The target is the HTH arsR-type domain-containing protein, and the binder is a nanobody.

Target sequence: MKENLELLKAMADETRFTILDFLLDGEKCVCEIFPYVKRTQSTVSIHLGNLEDAGVLESRRDGKKIFYRIKDKRVFDVFKALGFSKGKILKQSCCCEK

Starting nanobody, the first template, with residues numbered sequentially along the chain: QVQLVESGGGLVQPGGSLRLSCAASGFTASYYTMGWFRQDPGKEREFVAALSGYDDETAYADSVKGRFTISRDNAKNTLYLQMNNPKPEDTAVYYCARGGGFLLTTDEDDFKYWGQGTQVTVSS

Predicted complex (target, then binder):
């Protein structure tokens, strides 16, 4: 019960929900996440950290690139129950040249 | 669970040196912004130094720039503050902190986890 509540608390934020929605179709680099989310990079960075602390996301480093993916598979079940689709078409490519 | 444990505090004479350590567990220290803050009793906590988890950039308070150096040993998952040429005004409790994210910041409000602190006393 407590673990399920912590998942819901971690997801219950407009910015974190937007990040999770973007990650439904796979791993993304931070350079893709930053322009997708309408918040400062500093704010997005903190939200990513909070999601990782909650065990919802995990990160890996590859050179200067930072990648995030959904770790807690229950996220997919929550989005499915809310009527969200994995089938979003994302036209952006990874661009860590900034 | 995230934990930060400071050590290495104590008495130091002006012009000497002291190195503070902060052993991190429950996270990879190189992936997050790490910082040192200090506080005198009855005063607000003040920024000392920060090290970015993104690109290893550093920032220092003007009062310590050129004398203190923040660094990290990734193999030990440990943050350091090298205090060279300490002055009596550097006397304080020093706190290790981890940022909520990985971008460089000097704002106390952007730090999510804190150690218990270690006392540094610089004799006059």
């Amino acid at each position: 019960m407590k673990e399920n509540l912590e998942l819901l608390k971690a997801m219950a934020d407009e910015t974190r929900f937007t990040i999770l929605d973007f990650l439904l179709d796979g791993e993304k680099c931070v350079c893709e996440i930053f322009p997708y989310v309408k918040r400062t990079q500093s704010t997005v960075s903190i939200h990513l950290g909070n999601l990782e602390d909650a065990g919802v996301l995990e990160s890996r480093r590859d050179g200067k690139k930072i990648f995030y993916r959904i770790k807690d598979k229950r996220v997919f079940d929550v989005f499915k129950a809310l009527g969200f689709s994995k089938g979003k078409i994302l036209k952006q490519s990874c661009c860590c040249e900034k | 669970q995230v934990q930060l444990v400071e050590s290495g505090g104590g008495l130091v004479q002006p012009g000497g040196s002291l190195r503070l350590s902060c052993a991190a567990s429950g996270f990879t220290a190189s992936y997050y912004t790490m910082g040192w803050f200090r506080q005198d009793p009855g005063k607000e906590r003040e920024f000392v130094a920060a090290l970015s988890g993104y690109d290893d950039e550093t920032a220092y308070a003007d009062s310590v720039k050129g004398r203190f150096t923040i660094s990290r040993d990734n193999a030990k998952n440990t943050l350091y503050l090298q205090m060279n040429n300490p002055k009596p005004e550097d006397t304080a409790v020093y706190y290790c902190a981890r940022g909520g994210g990985f971008l460089l910041t000097t704002d106390e409000d952007d730090f999510k986890y804190w150690g218990q602190g270690t006392q540094v006393t610089v004799s006059s």

No assay stands behind any of this: the structures are computed, and every effect on binding is a model's prediction.

The first candidate carries one change, R98S, in CDR3. In the template, the binder's Arg98 forms a salt bridge with the target's Asp53. One would expect the R98S variant, compared with the template, to bind the target much more weakly. The template stays. The model settles on no reliable pose, so there are no new contacts to read. Serine is small and uncharged, so the likely cost is the salt bridge.

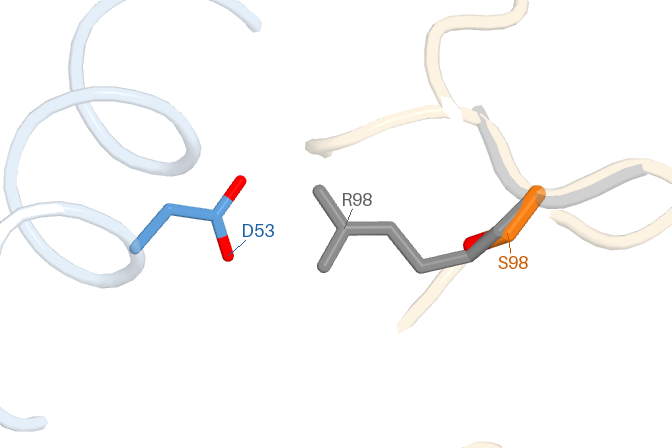
Close-up of R98S laid onto the earlier design's pose, with the old side chain in gray, the new one in orange and the target's Asp53 in blue. Dashes in these pictures mark polar contacts in a single prediction; the description keeps to bonds found in a majority of the models.

The next candidate combines A29F, Y31S and T33G in CDR1 with D110Y in CDR3. Tyr31 packs against the target's Arg61 and hydrogen-bonds to it through its own backbone; Asp110 packs against Ile46. Ala29 and Thr33 have no steady target contact. After these four changes, the binder is predicted to bind much more loosely, and the template is kept. No trustworthy pose emerges. Serine is much smaller than tyrosine, so lost packing on Arg61 may contribute, but four changes at once cannot be untangled.

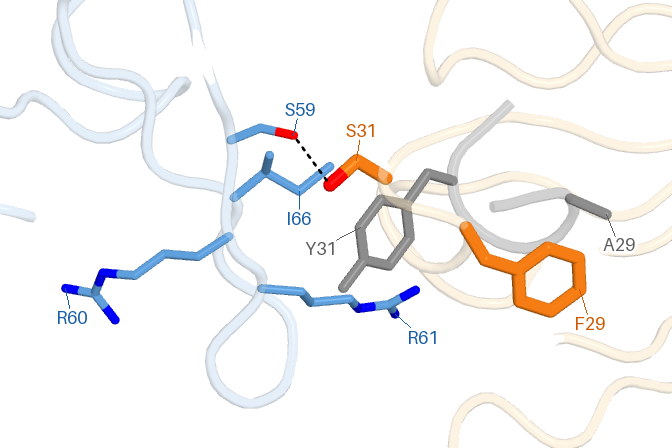
Close-up of Y31S and A29F, with the target's Ser59, Arg60, Arg61 and Ile66.

Now a single CDR3 change, F102Q. Phe102 packs against the target's Val30, Phe34, Ser45, Leu48, Ile66 and Tyr68, and its backbone hydrogen-bonds to Ser45. Here is the call for F102Q: predicted binding is far down. The template is unchanged. The model cannot place the variant with confidence. Glutamine is polar, and probably a poor replacement for an aromatic ring among so many nonpolar neighbors.

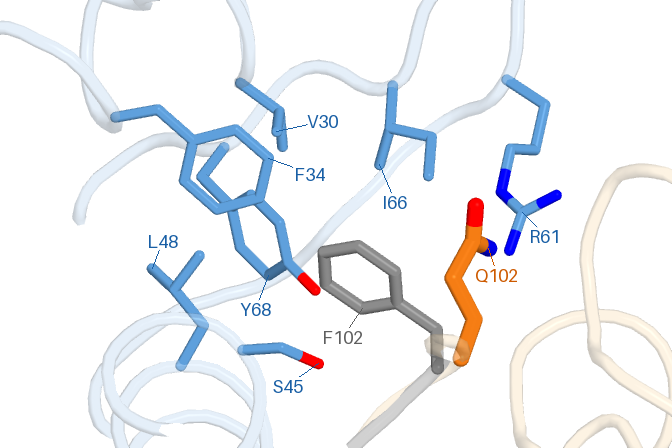
Close-up of F102Q laid onto the earlier design's pose, with the target's Val30, Phe34, Ser45, Leu48, Arg61, Ile66 and Tyr68.

This candidate joins Y31S and T33S in CDR1 to T105D and D110Y in CDR3. Tyr31 and Asp110 make the contacts with Arg61 and Ile46 already described, while Thr33 and Thr105 hold nothing steadily. It would seem that the set leaves predicted affinity for the target much lower, so the template remains. Again the pose is too uncertain to interpret. Y31S and D110Y both replace residues that touch the target, but neither can be blamed on this evidence alone.

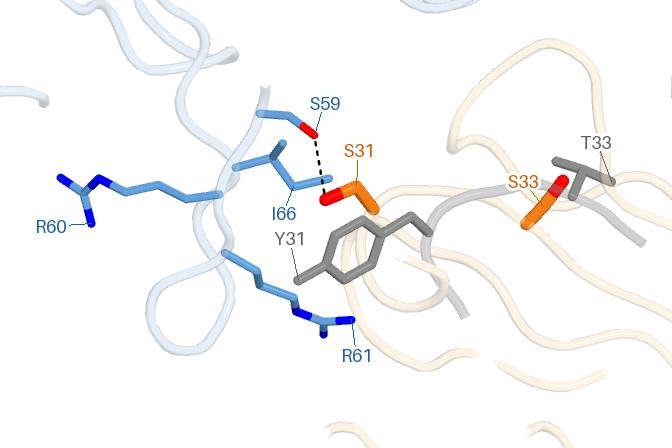
Close-up of Y31S and T33S, with the target's Ser59, Arg60, Arg61 and Ile66.

G101Y comes alone. Gly101, in CDR3, only grazes the target's Ser45 and Ile46. One would expect the G101Y variant, compared with the template, to bind the target much more weakly. The template holds. No dependable contacts can be reported for Tyr101. Glycine has no side chain and tyrosine has a large one, so crowding is a reasonable guess.

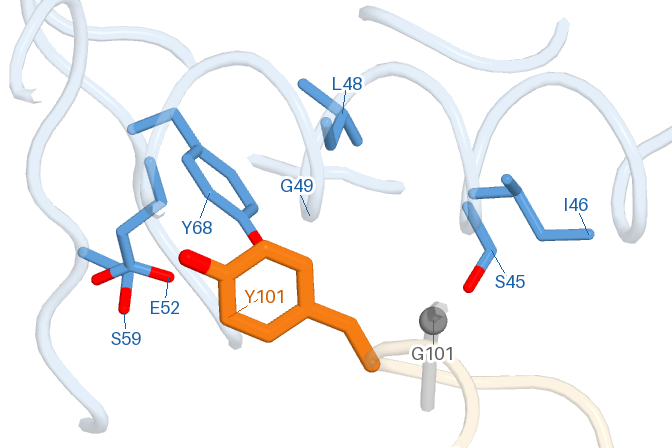
Close-up of G101Y laid onto the earlier design's pose, with the target's Ser45, Ile46, Leu48, Gly49, Glu52, Ser59 and Tyr68.

The following candidate has S30E in CDR1 and G100P, L103F and D110T in CDR3. Ser30 lightly touches Arg61; Gly100 brushes Ser45, Ile46, Gly49 and Asn50; Leu103 packs against Phe34, Gln41 and Ser45; Asp110 packs against Ile46. After these changes, the binder is predicted to bind much more loosely. The template is retained. The prediction offers no firm pose. Proline is far more rigid than glycine, which may disturb the loop, though the other three changes could matter as much.

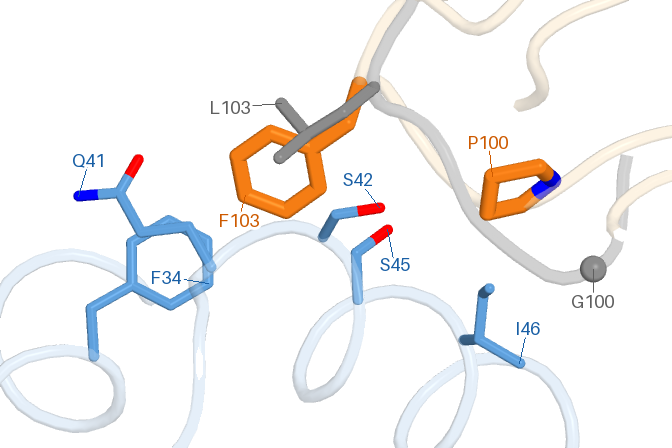
Close-up of L103F and G100P laid onto the earlier design's pose, with the target's Phe34, Gln41, Ser42, Ser45 and Ile46.

Y31S, T33S, T105N and D110Y come next, differing from an earlier set only in placing asparagine, not aspartate, at 105. The template's contacts at stake are again those of Tyr31 with Arg61 and Asp110 with Ile46. Here is the call for this set: predicted binding is far down, and the template stands. The model remains unsure where the binder sits. Since the neutral Asn105 fares no better than the charged Asp105, charge at 105 is unlikely to be the whole problem.

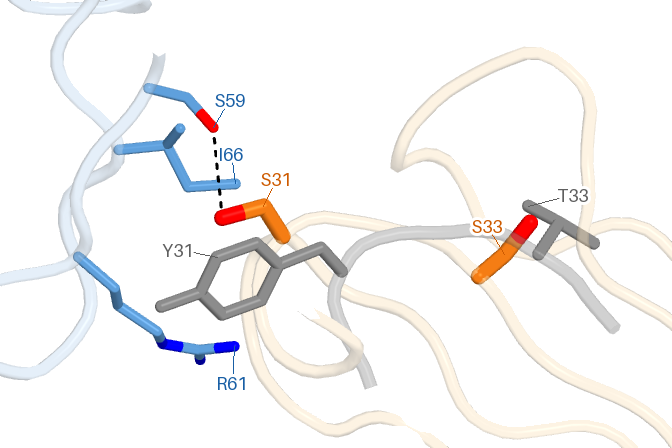
Close-up of Y31S and T33S, with the target's Ser59, Arg61 and Ile66.

Another candidate spreads its changes over all three loops: Y32D in CDR1, Y54R in CDR2, and L103A and D110E in CDR3. Tyr32 hydrogen-bonds to the target's Glu52, Tyr54 packs against Ile66, Leu103 against Phe34, Gln41 and Ser45, and Asp110 against Ile46. It would seem that this set leaves predicted affinity for the target much lower. The template is not replaced. No pose is secure enough to describe. One plausible cost is Asp32, whose negative charge would face the like charge of Glu52.

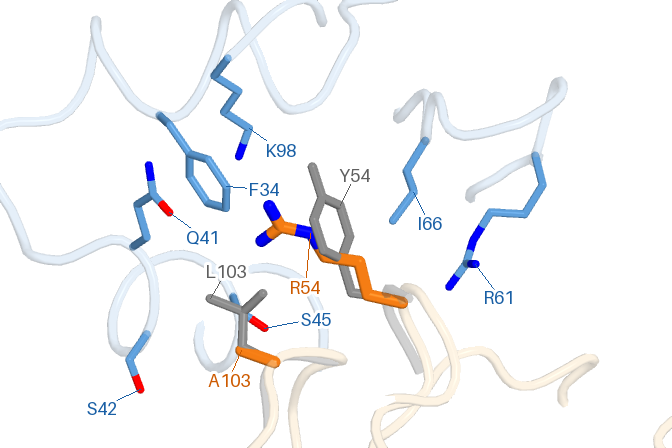
Close-up of Y54R and L103A laid onto the earlier design's pose, with the target's Phe34, Gln41, Ser42, Ser45, Arg61, Ile66 and Lys98.

Here Y31F in CDR1 is joined by G100F, F102V and Y113L in CDR3. Tyr31 contacts Arg61, Gly100 brushes Ser45, Ile46, Gly49 and Asn50, Phe102 fills its largely nonpolar site, and Tyr113 skims Asp53. One would expect the variant, compared with the template, to bind the target much more weakly. The template carries on. Contacts cannot be assigned with confidence. Valine is nonpolar but smaller than phenylalanine and has no ring, so it may underfill the site; the other changes leave that unproven.

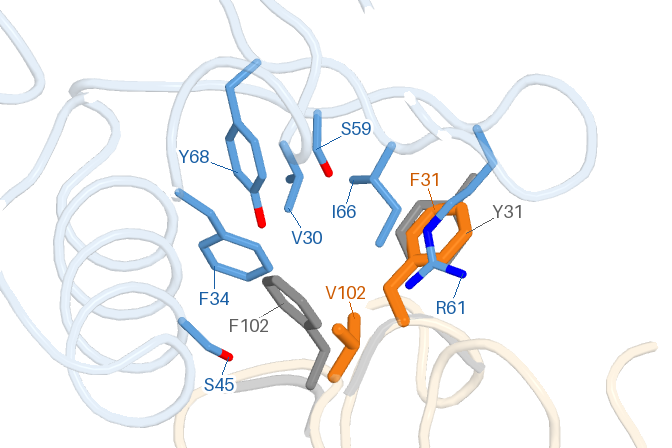
Close-up of F102V and Y31F laid onto the earlier design's pose, with the target's Val30, Phe34, Ser45, Ser59, Arg61, Ile66 and Tyr68.

This candidate brings Y54E in CDR2 together with G101L, L103I and Y113K in CDR3. Tyr54 packs against Ile66 and Leu103 against Phe34, Gln41 and Ser45, while Gly101 and Tyr113 make only slight contact, with Ser45 and Ile46 and with Asp53 respectively. After these changes, the binder is predicted to bind much more loosely, leaving the template in place. The modelled pose is not reliable. Glutamate's charge suits a nonpolar neighbor such as Ile66 poorly, which may be part of the loss.

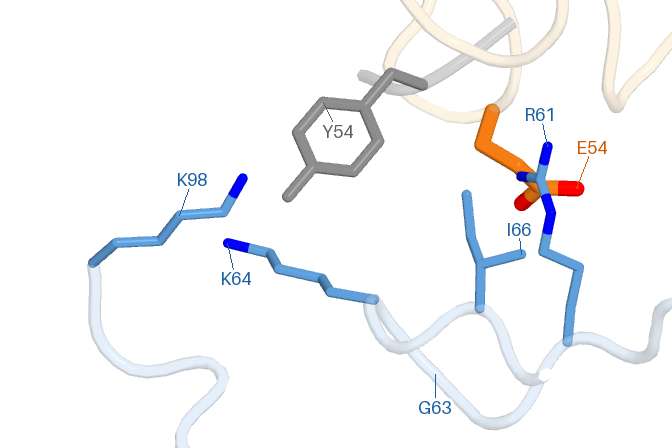
Close-up of Y54E laid onto the earlier design's pose, with the target's Arg61, Gly63, Lys64, Ile66 and Lys98.

Y31D tests CDR1 position 31 by itself. Tyr31 packs against Arg61 and hydrogen-bonds to it through its backbone. Here is the call for Y31D: predicted binding is far down. The template is kept. There is no confident placement for Asp31. An acidic residue near an arginine looks attractive on paper, so opposite charge is evidently not enough here, and the contacts do not say why.

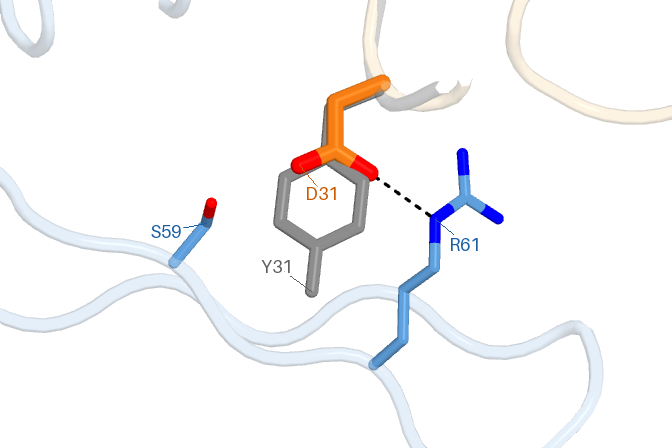
Close-up of Y31D, with the target's Ser59 and Arg61.

R98I returns to the CDR3 arginine and its salt bridge with Asp53. It would seem that R98I leaves predicted affinity for the target much lower, and the template does not move. The model finds no pose it trusts. Isoleucine has bulk but no charge, so size alone probably cannot stand in for arginine beside an aspartate.

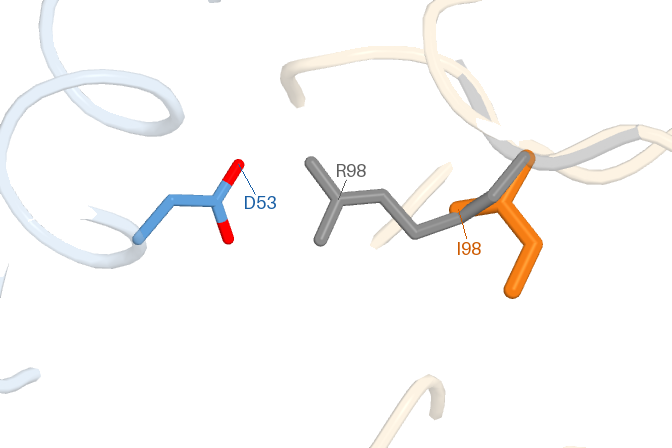
Close-up of R98I laid onto the earlier design's pose, with the target's Asp53.

F102S revisits Phe102, which packs against Val30, Phe34, Ser45, Leu48, Ile66 and Tyr68. One would expect the F102S variant, compared with the template, to bind the target much more weakly. The template persists. Ser102 yields no pose worth reading. It is small and polar, and so likely gives up most of the nonpolar packing.

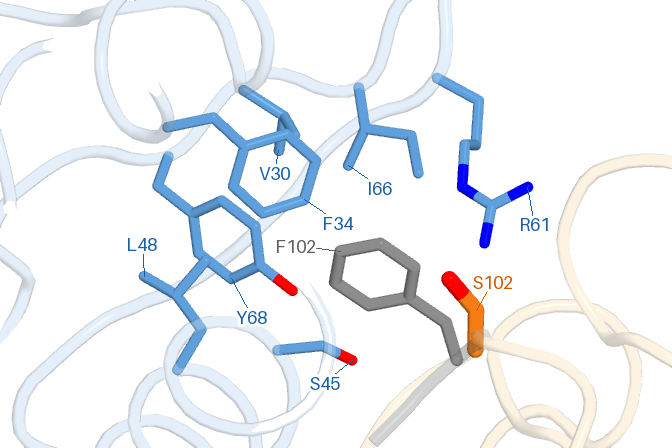
Close-up of F102S laid onto the earlier design's pose, with the target's Val30, Phe34, Ser45, Leu48, Arg61, Ile66 and Tyr68.

Next, Y31I in CDR1, G53Y in CDR2, and G100Y and G101Y in CDR3 arrive together. Tyr31 packs against Arg61, and both its backbone and that of Gly53 hydrogen-bond to Arg61; Gly100 and Gly101 lie lightly against the target around Ser45 and Ile46. After these changes, the binder is predicted to bind much more loosely. The template is left alone. No steady pose results. G101Y has already fared badly alone, and three glycines gaining bulky rings may well add crowding.

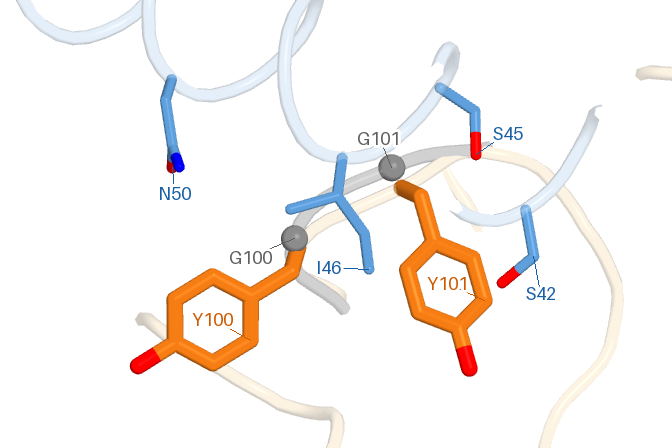
Close-up of G100Y and G101Y, with the target's Ser42, Ser45, Ile46 and Asn50.

R98K is the gentlest change yet at 98, since lysine keeps the positive charge that Arg98 offers Asp53. Here is the call for R98K: predicted binding is far down, and the template stays put. Even the binder's Lys98 gets no confident pose. Positive charge alone therefore seems insufficient; arginine's larger head group, which can form more hydrogen bonds, may matter.

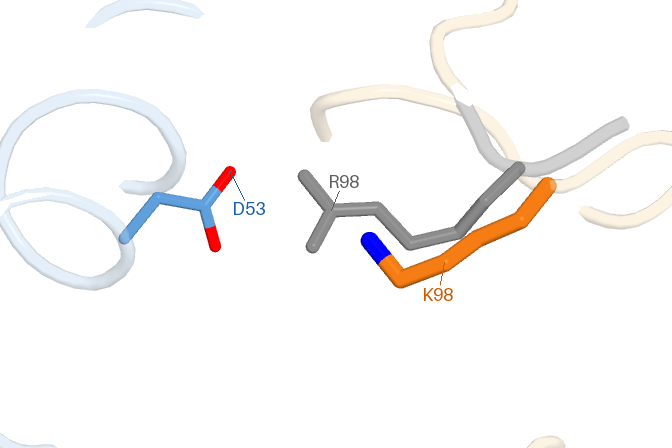
Close-up of R98K, with the target's Asp53.

D110Y, seen so far only in company, is now tried alone. Asp110, in CDR3, packs against the target's Ile46. It would seem that D110Y leaves predicted affinity for the target much lower. The template remains. The pose is again unresolved. Tyrosine is much bulkier than aspartate and may not fit. This single change is enough to account for a large predicted loss, which casts light on the three earlier sets that contained it.

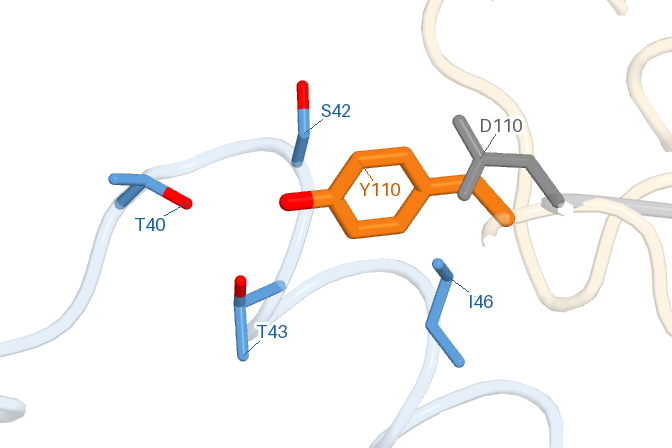
Close-up of D110Y, with the target's Thr40, Ser42, Thr43 and Ile46.

Another set of four follows: Y31F in CDR1, G53D in CDR2, and G100N and G101A in CDR3. Tyr31 and Gly53 both engage Arg61, and the two CDR3 glycines sit lightly near Ser45 and Ile46. One would expect the variant, compared with the template, to bind the target much more weakly, so the template is unchanged. No contacts can be read with confidence. These replacements are mostly modest in size, and nothing in the contacts singles out a culprit.

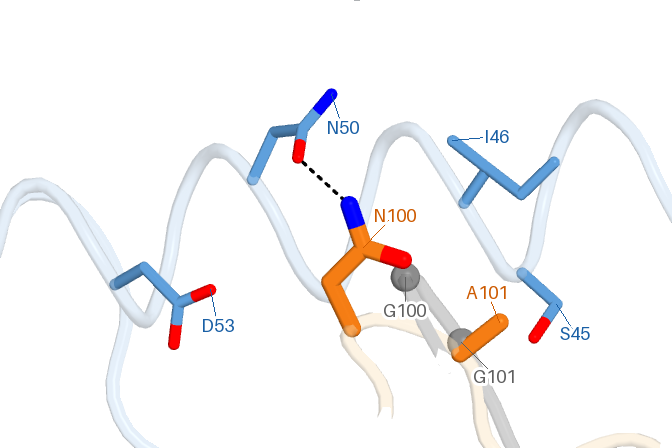
Close-up of G100N and G101A, with the target's Ser45, Ile46, Asn50 and Asp53.

The next candidate pairs Y31N in CDR1 with G100A, L103V and D110E in CDR3. The template's Tyr31 packs against Arg61, with a backbone hydrogen bond; Gly100 brushes Ser45, Ile46, Gly49 and Asn50; Leu103 packs against Phe34, Gln41 and Ser45; Asp110 packs against Ile46. After these changes, the binder is predicted to bind more tightly, and all four are carried forward into a new template. Asn31 now hydrogen-bonds to Ser59 and Arg61 and packs against Ile66. Ala100 packs against Ile46, Val103 against Gln41 and Ser42, and Glu110 barely reaches Ser42. Nearby, Ser30 gains a backbone hydrogen bond to Arg61 and packing against it, and Tyr32 packs against Gly49, while Phe102 loses Ile66. Asparagine's small polar side chain plausibly suits Ser59 and Arg61, but the predicted gain belongs to the set.

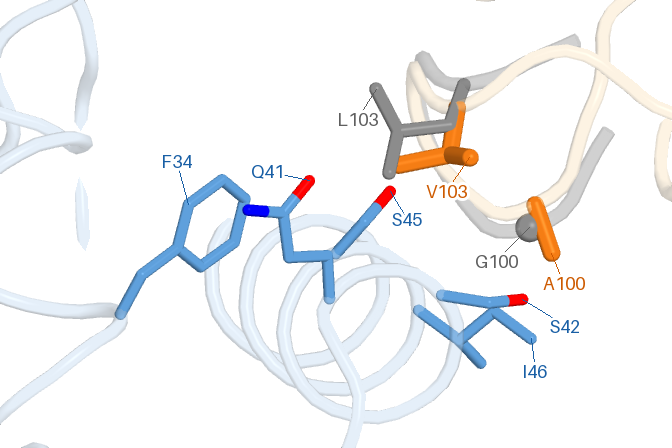
Close-up of L103V and G100A, with the target's Phe34, Gln41, Ser42, Ser45 and Ile46.

V103M changes only CDR3 position 103 of the new template, where Val103 packs against Gln41 and Ser42. Here is the call for V103M: predicted binding is up, and methionine is carried forward. Met103 keeps both packing contacts and adds a backbone hydrogen bond to Ser45. Ser30 loses its packing on Arg61, and Asn31 its packing on Ile66. Methionine's longer, flexible side chain may settle better here, though the new hydrogen bond comes from the backbone.

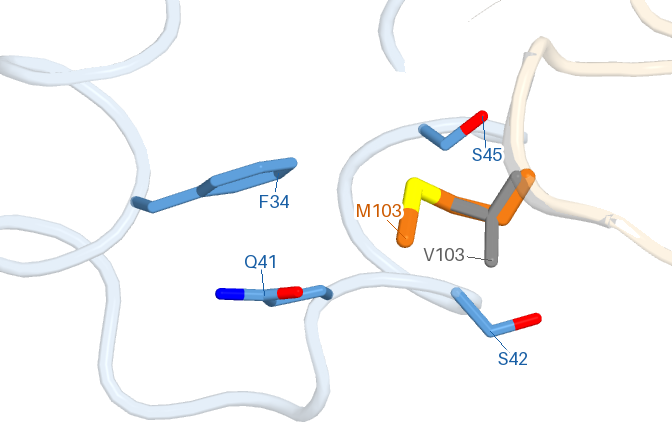
Close-up of V103M, with the target's Phe34, Gln41, Ser42 and Ser45.

That last template is the best design overall, with Y31N, G100A, L103M and D110E relative to the start. It is predicted to bind far better than the starting nanobody, and its modelled interface is held with moderate confidence.

Best design: QVQLVESGGGLVQPGGSLRLSCAASGFTASNYTMGWFRQDPGKEREFVAALSGYDDETAYADSVKGRFTISRDNAKNTLYLQMNNPKPEDTAVYYCARGAGFMLTTDEDEFKYWGQGTQVTVSS

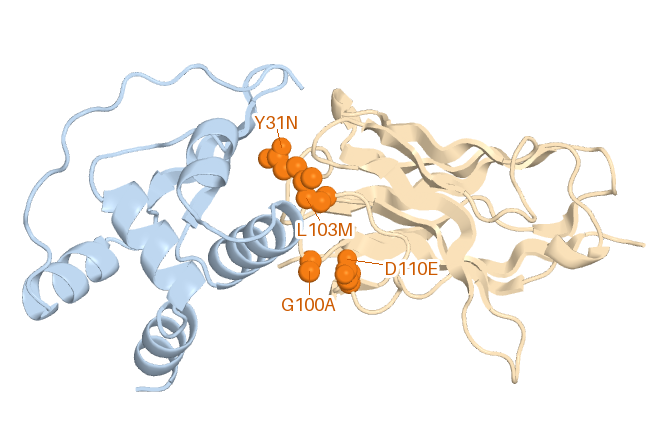
The whole final complex, with the target in pale blue, the binder in pale orange and the side chains that differ from the start as orange spheres.

What does this target want from a binder? The predictions most clearly favor arginine at 98, facing Asp53: serine, isoleucine and lysine each fail alone, so neither bulk nor positive charge suffices. Lys112 also forms a salt bridge with Asp53, but it is never varied. Position 102 wants a large aromatic side chain among Val30, Phe34, Leu48 and Tyr68. Glutamine and serine fail there alone, and valine fails in a set.

At 103, a flexible nonpolar side chain looks best. Methionine is predicted to improve on valine directly, but it is never compared directly with the original leucine. At 31, asparagine hydrogen-bonds to Ser59 and Arg61 in the best design, yet its benefit is never isolated; aspartate there is best avoided.

Keep 100 and 101 small. Alanine at 100 belongs to the successful set, whereas tyrosine at 101 fails alone, and even alanine at 101 appears only in a failed set. Avoid tyrosine at 110. Glutamate there is tolerated in the best design but also appears in a failed set, so it is no advantage by itself. Tyr32, Gly53 and Tyr54 touch the target and are sensibly left alone, although their replacements were tried only in combination.